Designing a minibinder against a bacterial HTH arsR-type domain-containing protein

The target is a bacterial HTH arsR-type domain-containing protein.

Target sequence: MTEFDEEDRADALFHALADRTRRDIMRRVLAGEYSVSALAAKYDMSFAAVQKHVAVLQKAGLLTKRRDGREQLASGDVTAVRSVASMLTELEQVWRGRIARIDELLASDPTSHTEPKE

Starting binder sequence: GKDDLFDFKNKGREPFDFVKELVKKASEELDELEKKDGDKDNEDLIDSVLEPLMKALAFYLAMPSS

The two are predicted to dock like this:
């Protein structure tokens, strides 16, 4: 029913995780909260560039931000990462079901032997 | 005709099994992450969760329709 939506989501998630810096950001924020300033200090790039990476992860649903006083704290969403695994498992089950149904059709096909019944 | 169905069945299994193993690996590591607060080296998350999920997504997206 929503296979096209799930393929679009899979593409967005792959895009978010395909970048080496974004994967490193995710490992940090899955283990704890970091201000965007603290994340920017870990990488040899501008604050704006790090903000763009964080925005990509946030739009993909892998990272959330909350305000704490004057700072925004980023944290990885373990539940969202687990939902990626669940989504892939559901797609795998649909695909496995297709293969099993094809196996049933082929097994019921009487073309396997030419035995005389006479 | 039947060659197409047979080819689909054979070609659909290998990427499917590969994706299944990658997802299983990531899910097990996420279970361990939630159990072991503060004790686990978080650099392992790239190799044990993030890269397997990225690879599974890439393989799923690369599956041909023909």
């Amino acid at each position: 029913m929503t296979e096209f939506d799930e393929e679009d989501r899979a593409d967005a998630l792959f895009h978010a995780l395909a970048d080496r810096t974004r994967r490193d950001i995710m490992r940090r924020v899955l283990a704890g909260e970091y201000s965007v300033s603290a994340l920017a200090a870990k990488y040899d790039m501008s604050f704006a560039a790090v903000q763009k990476h964080v925005a990509v992860l946030q739009k993909a649903g892998l990272l959330t931000k909350r305000r704490d006083g004057r700072e925004q704290l980023a944290s990885g969403d373990v539940t969202a990462v687990r939902s990626v695994a669940s989504m892939l498992t559901e797609l795998e089950q649909v695909w496995r079901g297709r293969i099993a149904r094809i196996d049933e059709l082929l097994a019921s096909d009487p073309t396997s032997h030419t035995e005389p019944k006479e | 005709g039947k060659d197409d169905l047979f080819d689909f069945k054979n070609k659909g299994r290998e990427p499917f099994d590969f994706v299944k193993e990658l997802v299983k690996k990531a899910s097990e590591e996420l279970d361990e992450l939630e159990k072991k607060d503060g004790d686990k080296d978080n650099e392992d998350l790239i190799d044990s969760v993030l890269e397997p999920l990225m690879k599974a997504l890439a393989f799923y997206l690369a599956m041909p329709s023909s």

All structures here are models, and the effect of each change on binding is computed rather than measured.

Step 1. We begin with V19I in the binder's first helix, where the valine makes no consistent contact with the target. Predicted binding is weaker, and the starting design remains the incumbent. The variant cannot be placed reliably on the target, and no lost valine contact accounts for that. The extra methyl group may disturb the binder's own packing.

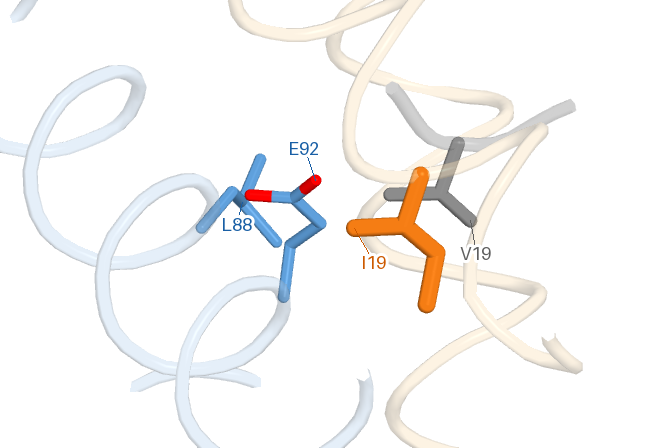
V19I is overlaid on the earlier pose near target L88 and E92, with the old side chain gray, the new one orange and target residues blue. In every panel, a dashed line is a polar contact in that particular model; only those that persist from model to model count as bonds in the text.

Step 2. V23A shortens a first-helix side chain that rests against target A85 and L88. The result is a large predicted loss, with no dependable binding pose, and V23 stays. Alanine is probably too small to cover this nonpolar patch, leaving a gap between the helices.

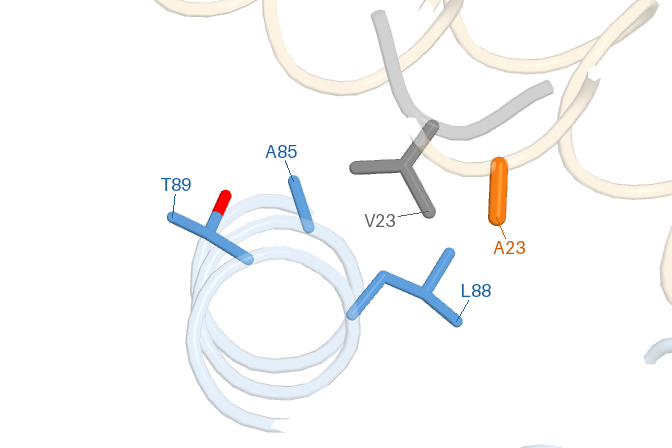
Binder V23A is shown with target A85, L88 and T89.

Step 3. D31Q, A56V and L61F come together. D31, in the first helix, forms a salt bridge with target R82. In the second helix, A56 touches target L88, while L61 lies against target A10, D11 and F14. This variant comes out far behind in the prediction and is dropped. Its position on the target is uncertain. Removing the charge or crowding either second-helix site could be responsible, but the effects cannot be separated.

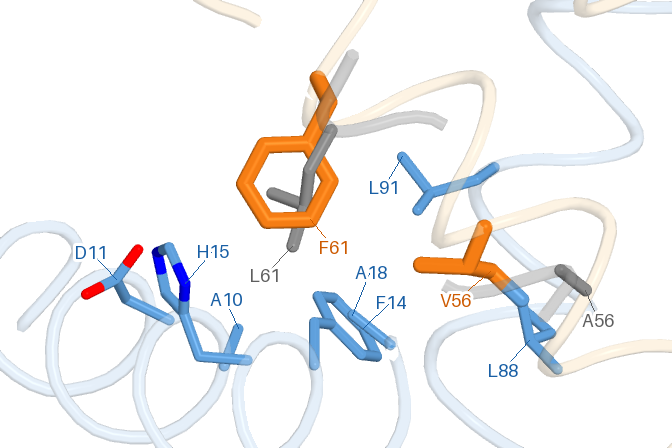
Binder L61F and A56V are shown with target A10, D11, F14, H15, A18, L88 and L91.

Step 4. L57W replaces a second-helix leucine nestled among target A10, L13, F14, V84 and L88. The change is predicted to be deleterious, so the leucine is kept. The model settles on no clear pose. Tryptophan suits the nonpolar chemistry here, but its rigid double ring is likely too big for the pocket.

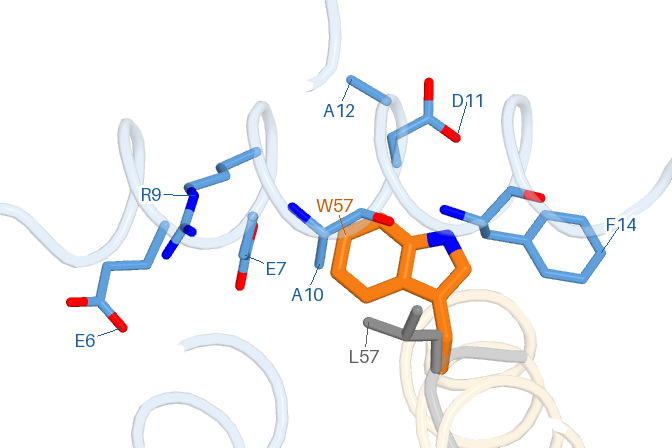
Binder L57W is overlaid on the earlier pose near target E6, E7, R9, A10, D11, A12 and F14.

Step 5. L61R puts a positive charge in place of the leucine beside target A10, D11 and F14. This gives a predicted gain and becomes the incumbent. The arginine forms a salt bridge with D11 and still lies against F14, although binder N42 loses contact with target A31 and binder M54 with target R23. Arginine seems well matched to this mixed site: its hydrocarbon stem can cover the aromatic ring while its tip pairs with an acid that leucine could only sit against.

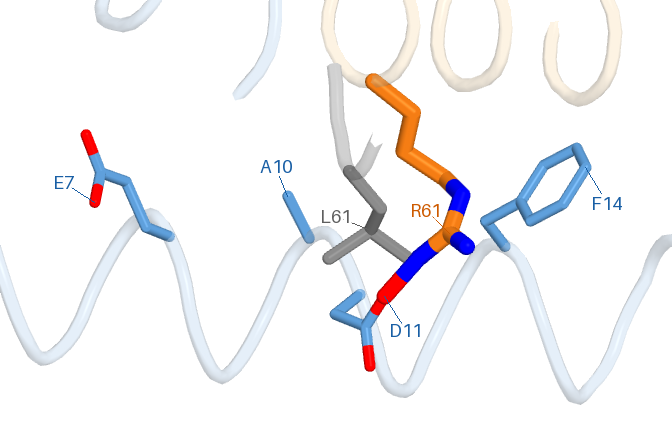
Binder L61R is shown with target E7, A10, D11 and F14.

Step 6. Next is L53V, at a second-helix position that meets target V84 and A85. Predicted binding is much weaker, and the incumbent stands. There is no trustworthy pose to inspect. Valine has less reach than leucine and, being branched close to the backbone, sits less comfortably in a helix. Either could loosen the fit.

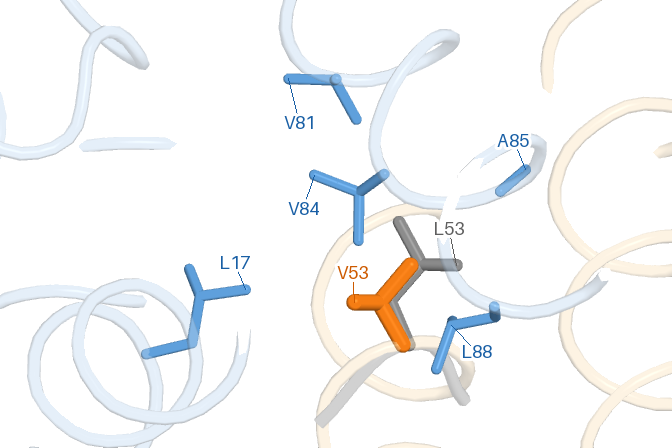
Binder L53V is overlaid on the earlier pose near target L17, V81, V84, A85 and L88.

Step 7. K20F swaps a first-helix lysine that only grazes target E92 for an aromatic residue. A large predicted loss follows, leaving the pose unresolved, and the lysine stays. So faint a contact hardly explains the size of the effect. Possibly a rigid, nonpolar ring is a poor neighbor for the glutamate, where a flexible, positive side chain fits easily.

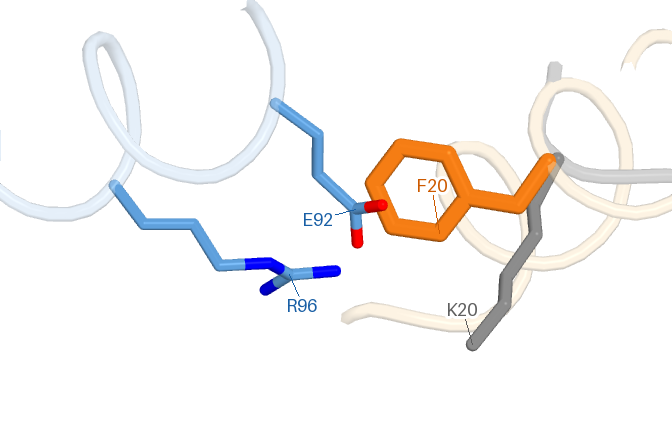
Binder K20F is overlaid on the earlier pose near target E92 and R96.

Step 8. Y60H alters a tyrosine late in the second helix, which in the incumbent lies against target L88, L91, E92 and W95. The change is predicted to be strongly deleterious and is discarded. The binder no longer docks convincingly. Histidine's smaller, more polar ring probably cannot cover the leucines and tryptophan as tyrosine does.

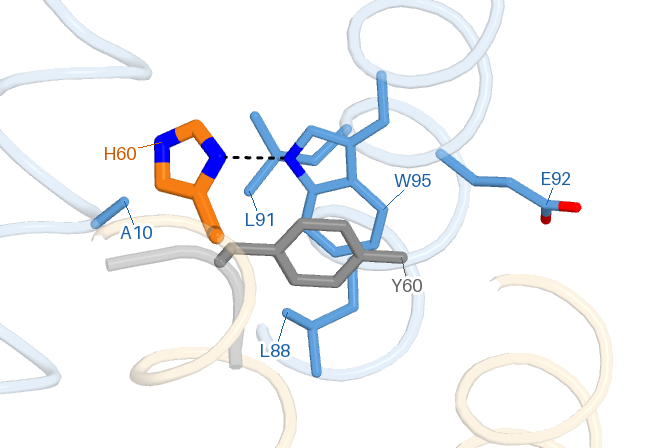
Binder Y60H is shown with target A10, L88, L91, E92 and W95.

Step 9. F16L trims a first-helix side chain that contacts target E92, W95, R96 and I99. The variant comes out ahead in the prediction and is carried forward. Leucine retains W95, R96 and I99, while binder K20 now rests against E92. Farther along, binder I46 picks up target L30 and binder D47 forms a salt bridge with target R27, though binder L50 leaves target R23. The smaller side chain may let the whole binder seat better while preserving the nonpolar contact.

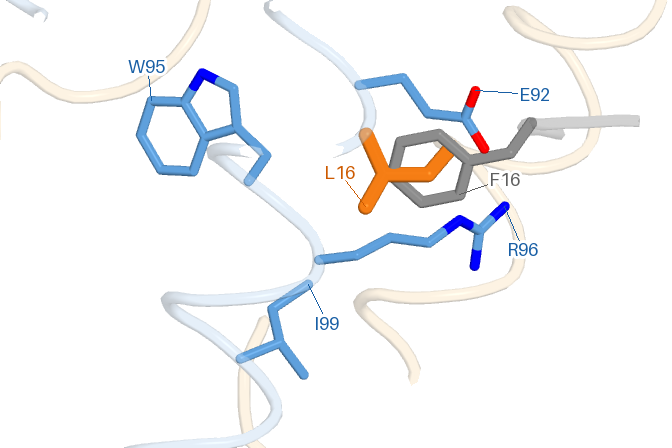
Binder F16L is shown with target E92, W95, R96 and I99.

Step 10. K40E reverses a charge in the loop between the binder's helices, where the lysine has no lasting contact with the target. The change is predicted to be neutral and is not adopted. The glutamate also stays clear of the target, which probably explains the indifference. Elsewhere, binder K9 gains a salt bridge with target D103, and binder L53 loses touch with target V84.

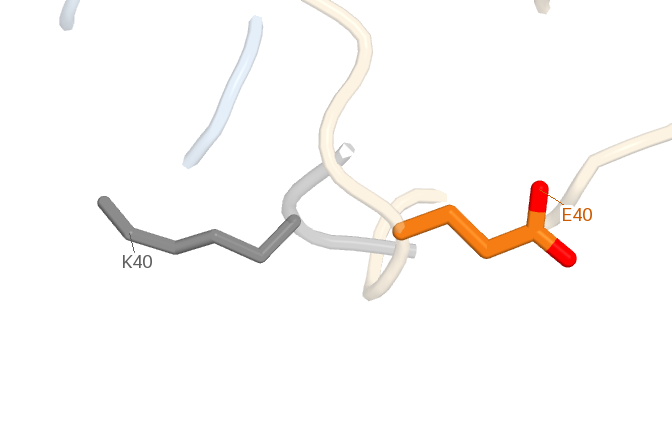
Binder K40E is shown with the old binder overlaid on the new pose and no target residue near enough to draw.

Step 11. F6R and G12A in the first helix accompany M54Y in the second. F6 has no regular partner on the target, G12 just brushes target I99, and M54 touches target L17 and R23. Predicted binding is stronger, and all three changes enter the incumbent. R6 reaches target L106, A12 meets target W95, and Y54 spreads across target F14, L17, A18 and R23. Binder K2, L5 and K9 also gain contacts with target L106, I102 and I99, respectively. Alanine may steady the helix and tyrosine may fill its site more completely, but no single change can be given the credit.

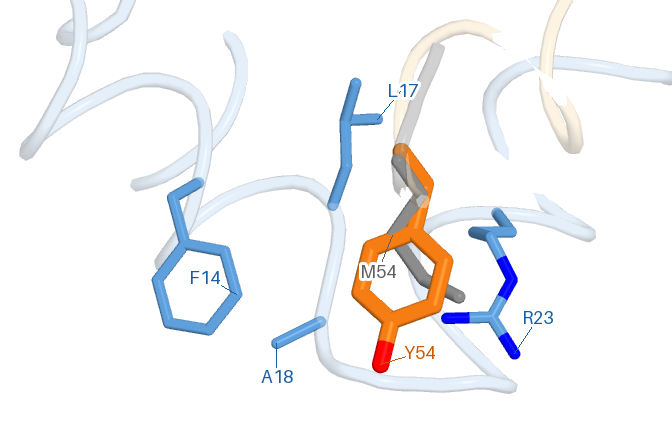
Binder M54Y is shown with target F14, L17, A18 and R23.

Step 12. L57P returns to the leucine that now contacts target A10, L13, F14 and L88. It brings a large predicted loss, and L57 is again retained. No credible pose emerges. Proline lacks the backbone NH needed for a helical hydrogen bond, so it likely distorts the helix as well as underfilling the pocket. Taken with L57W, this points to a site that wants a medium-sized nonpolar residue on an intact helix.

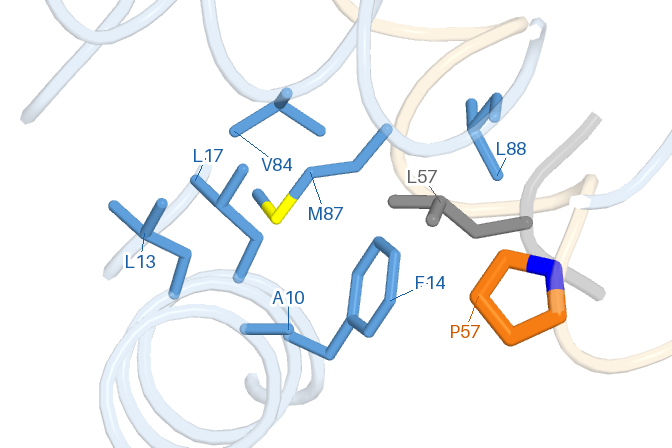
Binder L57P is shown with target A10, L13, F14, L17, V84, M87 and L88.

Step 13. R6T shortens the arginine that leans on target L106. Predicted binding is essentially unchanged, so the incumbent keeps R6. Threonine only skims L106, binder L5 loses target I102, and binder R13 comes close to the like-charged target R96. Since these shifts have little net effect, the arginine's own contact is probably not essential to the predicted gain in step 11.

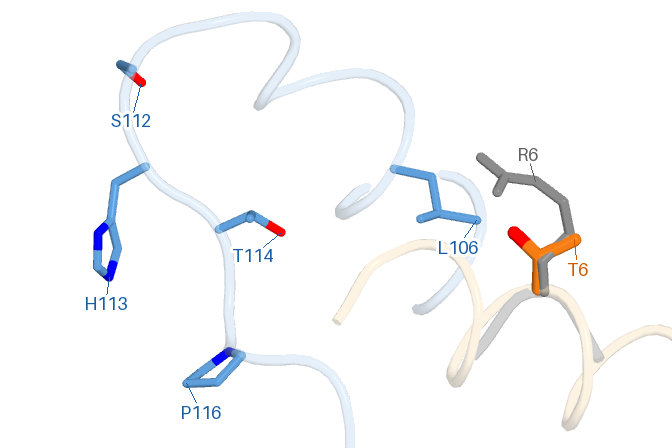
Binder R6T is shown with target L106, S112, H113, T114 and P116.

Step 14. D3K reverses a charge at the start of the first helix, where the aspartate has no stable contact with the target. The prediction puts the variant level with the incumbent, and D3 stays. Lysine finds no partner either, so this position presumably faces mostly solvent.

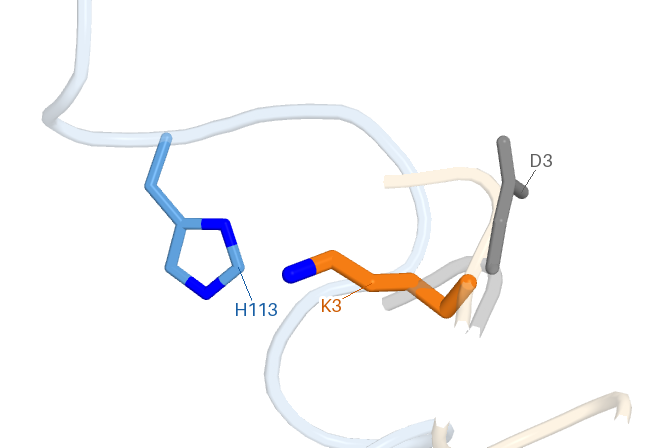
Binder D3K is shown with target H113.

Step 15. G38L adds a side chain in the connecting loop, at a glycine that does not consistently touch the target. The change is predicted to be beneficial and joins the incumbent. The leucine makes only glancing contact with target L30, A31 and V78. It may shield a little of that nonpolar edge or restrict a flexible loop, but such light contacts do not fully explain the result.

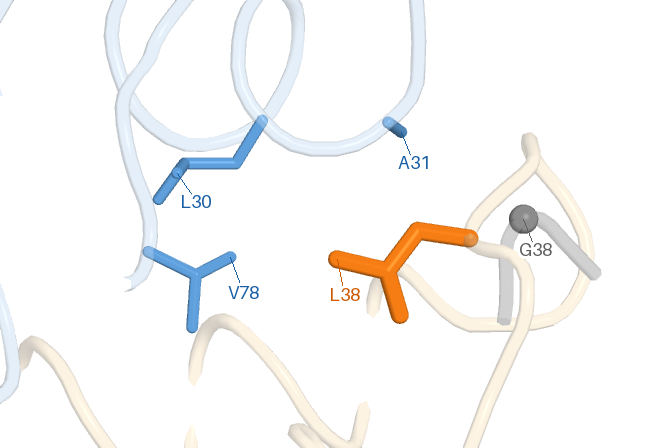
Binder G38L is shown with target L30, A31 and V78.

Step 16. Y60F removes the hydroxyl from a tyrosine that now hydrogen-bonds to target E7 and contacts target E7, A10, L88, L91 and W95. The variant falls behind in the prediction, and tyrosine stays. Phenylalanine lies against L88, L91, E92 and W95 but lets go of E7 and A10. The binder also loses its K2 salt bridge to target D109, its A12 contact with target W95 and its L53 contact with target V84. The hydroxyl appears to help position the ring. Given the larger predicted loss with histidine, the site seems to want both a broad ring and a polar tip.

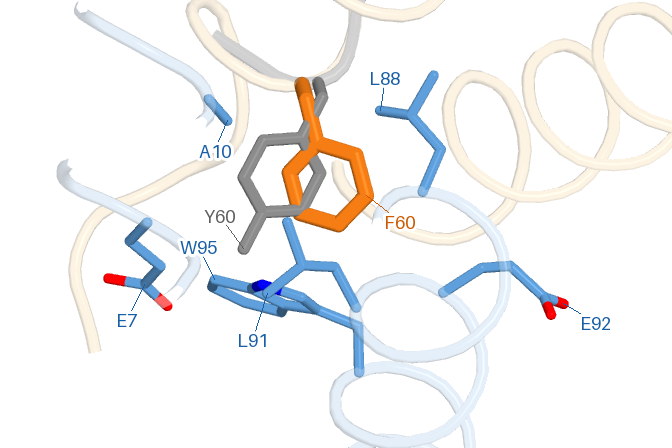
Binder Y60F is shown with target E7, A10, L88, L91, E92 and W95.

Step 17. K2S and R13K, both in the first helix, are combined with Y60F. K2 touches target L106 and holds target D109 through a salt bridge and a hydrogen bond to its backbone. R13 brushes target I99 and D103, and Y60 has the contacts just described. Predicted binding is far weaker, and the incumbent holds. Serine hydrogen-bonds to D109 but gives up the salt bridge and L106, K13 only grazes I99, and F60 again loses E7 and A10. The binder's A12 and L53 contacts slip as before, while binder D39 gains a backbone hydrogen bond with target A31 and binder A56 meets target L88. The setback exceeds that of Y60F alone, suggesting that one or both first-helix changes add to it.

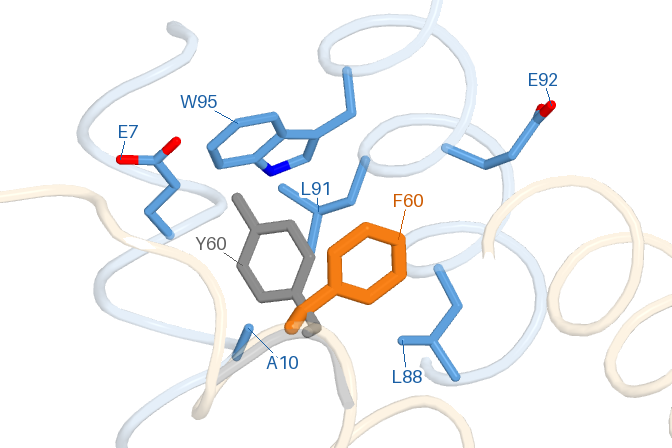
Binder Y60F is shown with target E7, A10, L88, L91, E92 and W95.

Step 18. R13K is now made alone, replacing the arginine that lightly touches target I99 and D103. The prediction shows no appreciable gain or loss, and R13 is kept. Lysine preserves the charge but makes no persistent contact, so the arginine's contacts seem dispensable. That leaves K2S as the likelier source of the extra predicted loss in step 17, although it is never tested alone.

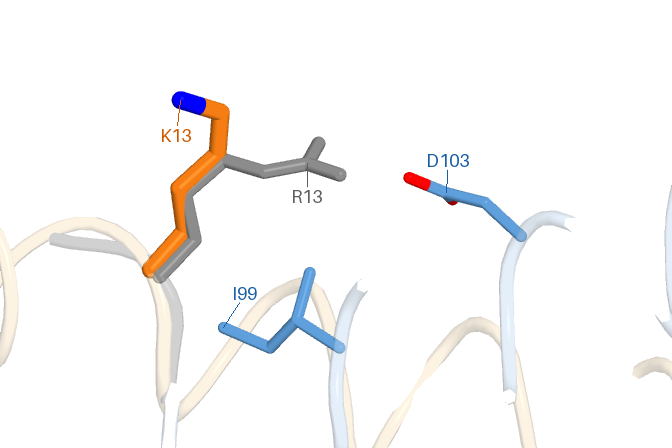
Binder R13K is shown with target I99 and D103.

The best design is the incumbent from step 15, carrying F6R, G12A, F16L, G38L, M54Y and L61R. Its modelled interface is confident, and its predicted binding is much stronger than that of the starting design.

Final binder sequence: GKDDLRDFKNKAREPLDFVKELVKKASEELDELEKKDLDKDNEDLIDSVLEPLYKALAFYRAMPSS

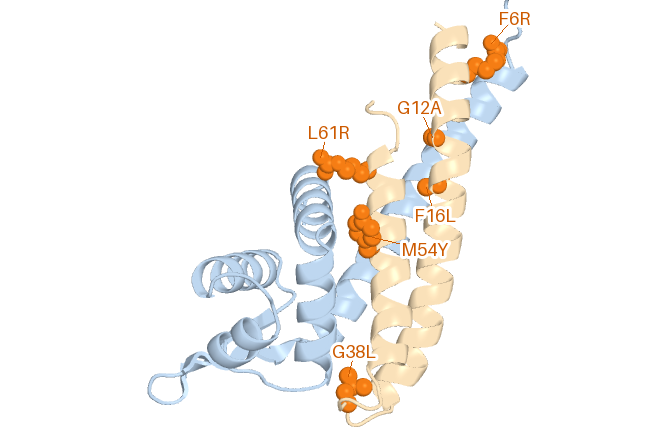
The final complex has the target in pale blue and the binder in pale orange, with side chains that differ from the start as orange spheres.

Against this target, the predictions favor a closely fitted nonpolar core presented by two helices. Binder V23, L53 and L57 cover the surface formed by target L13, F14, V84, A85 and L88, and valine, leucine and leucine are preferred to every replacement tried. At binder position 16, leucine is favored over phenylalanine against target W95 and R96. Position 60 wants tyrosine, with its ring against target L88, L91 and W95 and its hydroxyl on target E7. Binder A12 and Y54 fit against target W95 and F14, though they are supported only as part of a combined change, and leucine is preferred to glycine at loop position 38.

Around that core, the predictions favor complementary charges. The clearest case is binder R61, which pairs with target D11 while covering target F14. Binder K2 at target D109 and K20 at target E92 also look worth keeping. The modelled salt bridges from binder K9, D17, D31, E34 and D47 to target D103, R96, R82, R82 and R27 follow the same pattern, but none is tested in isolation. Binder positions 3, 6, 13 and 40 tolerate the substitutions tried. The predictions argue against shrinking binder V23 or L53, putting tryptophan or proline at 57, replacing Y60 with histidine or phenylalanine, and introducing isoleucine at 19 or phenylalanine at 20, even though those last two positions have little direct contact with the target.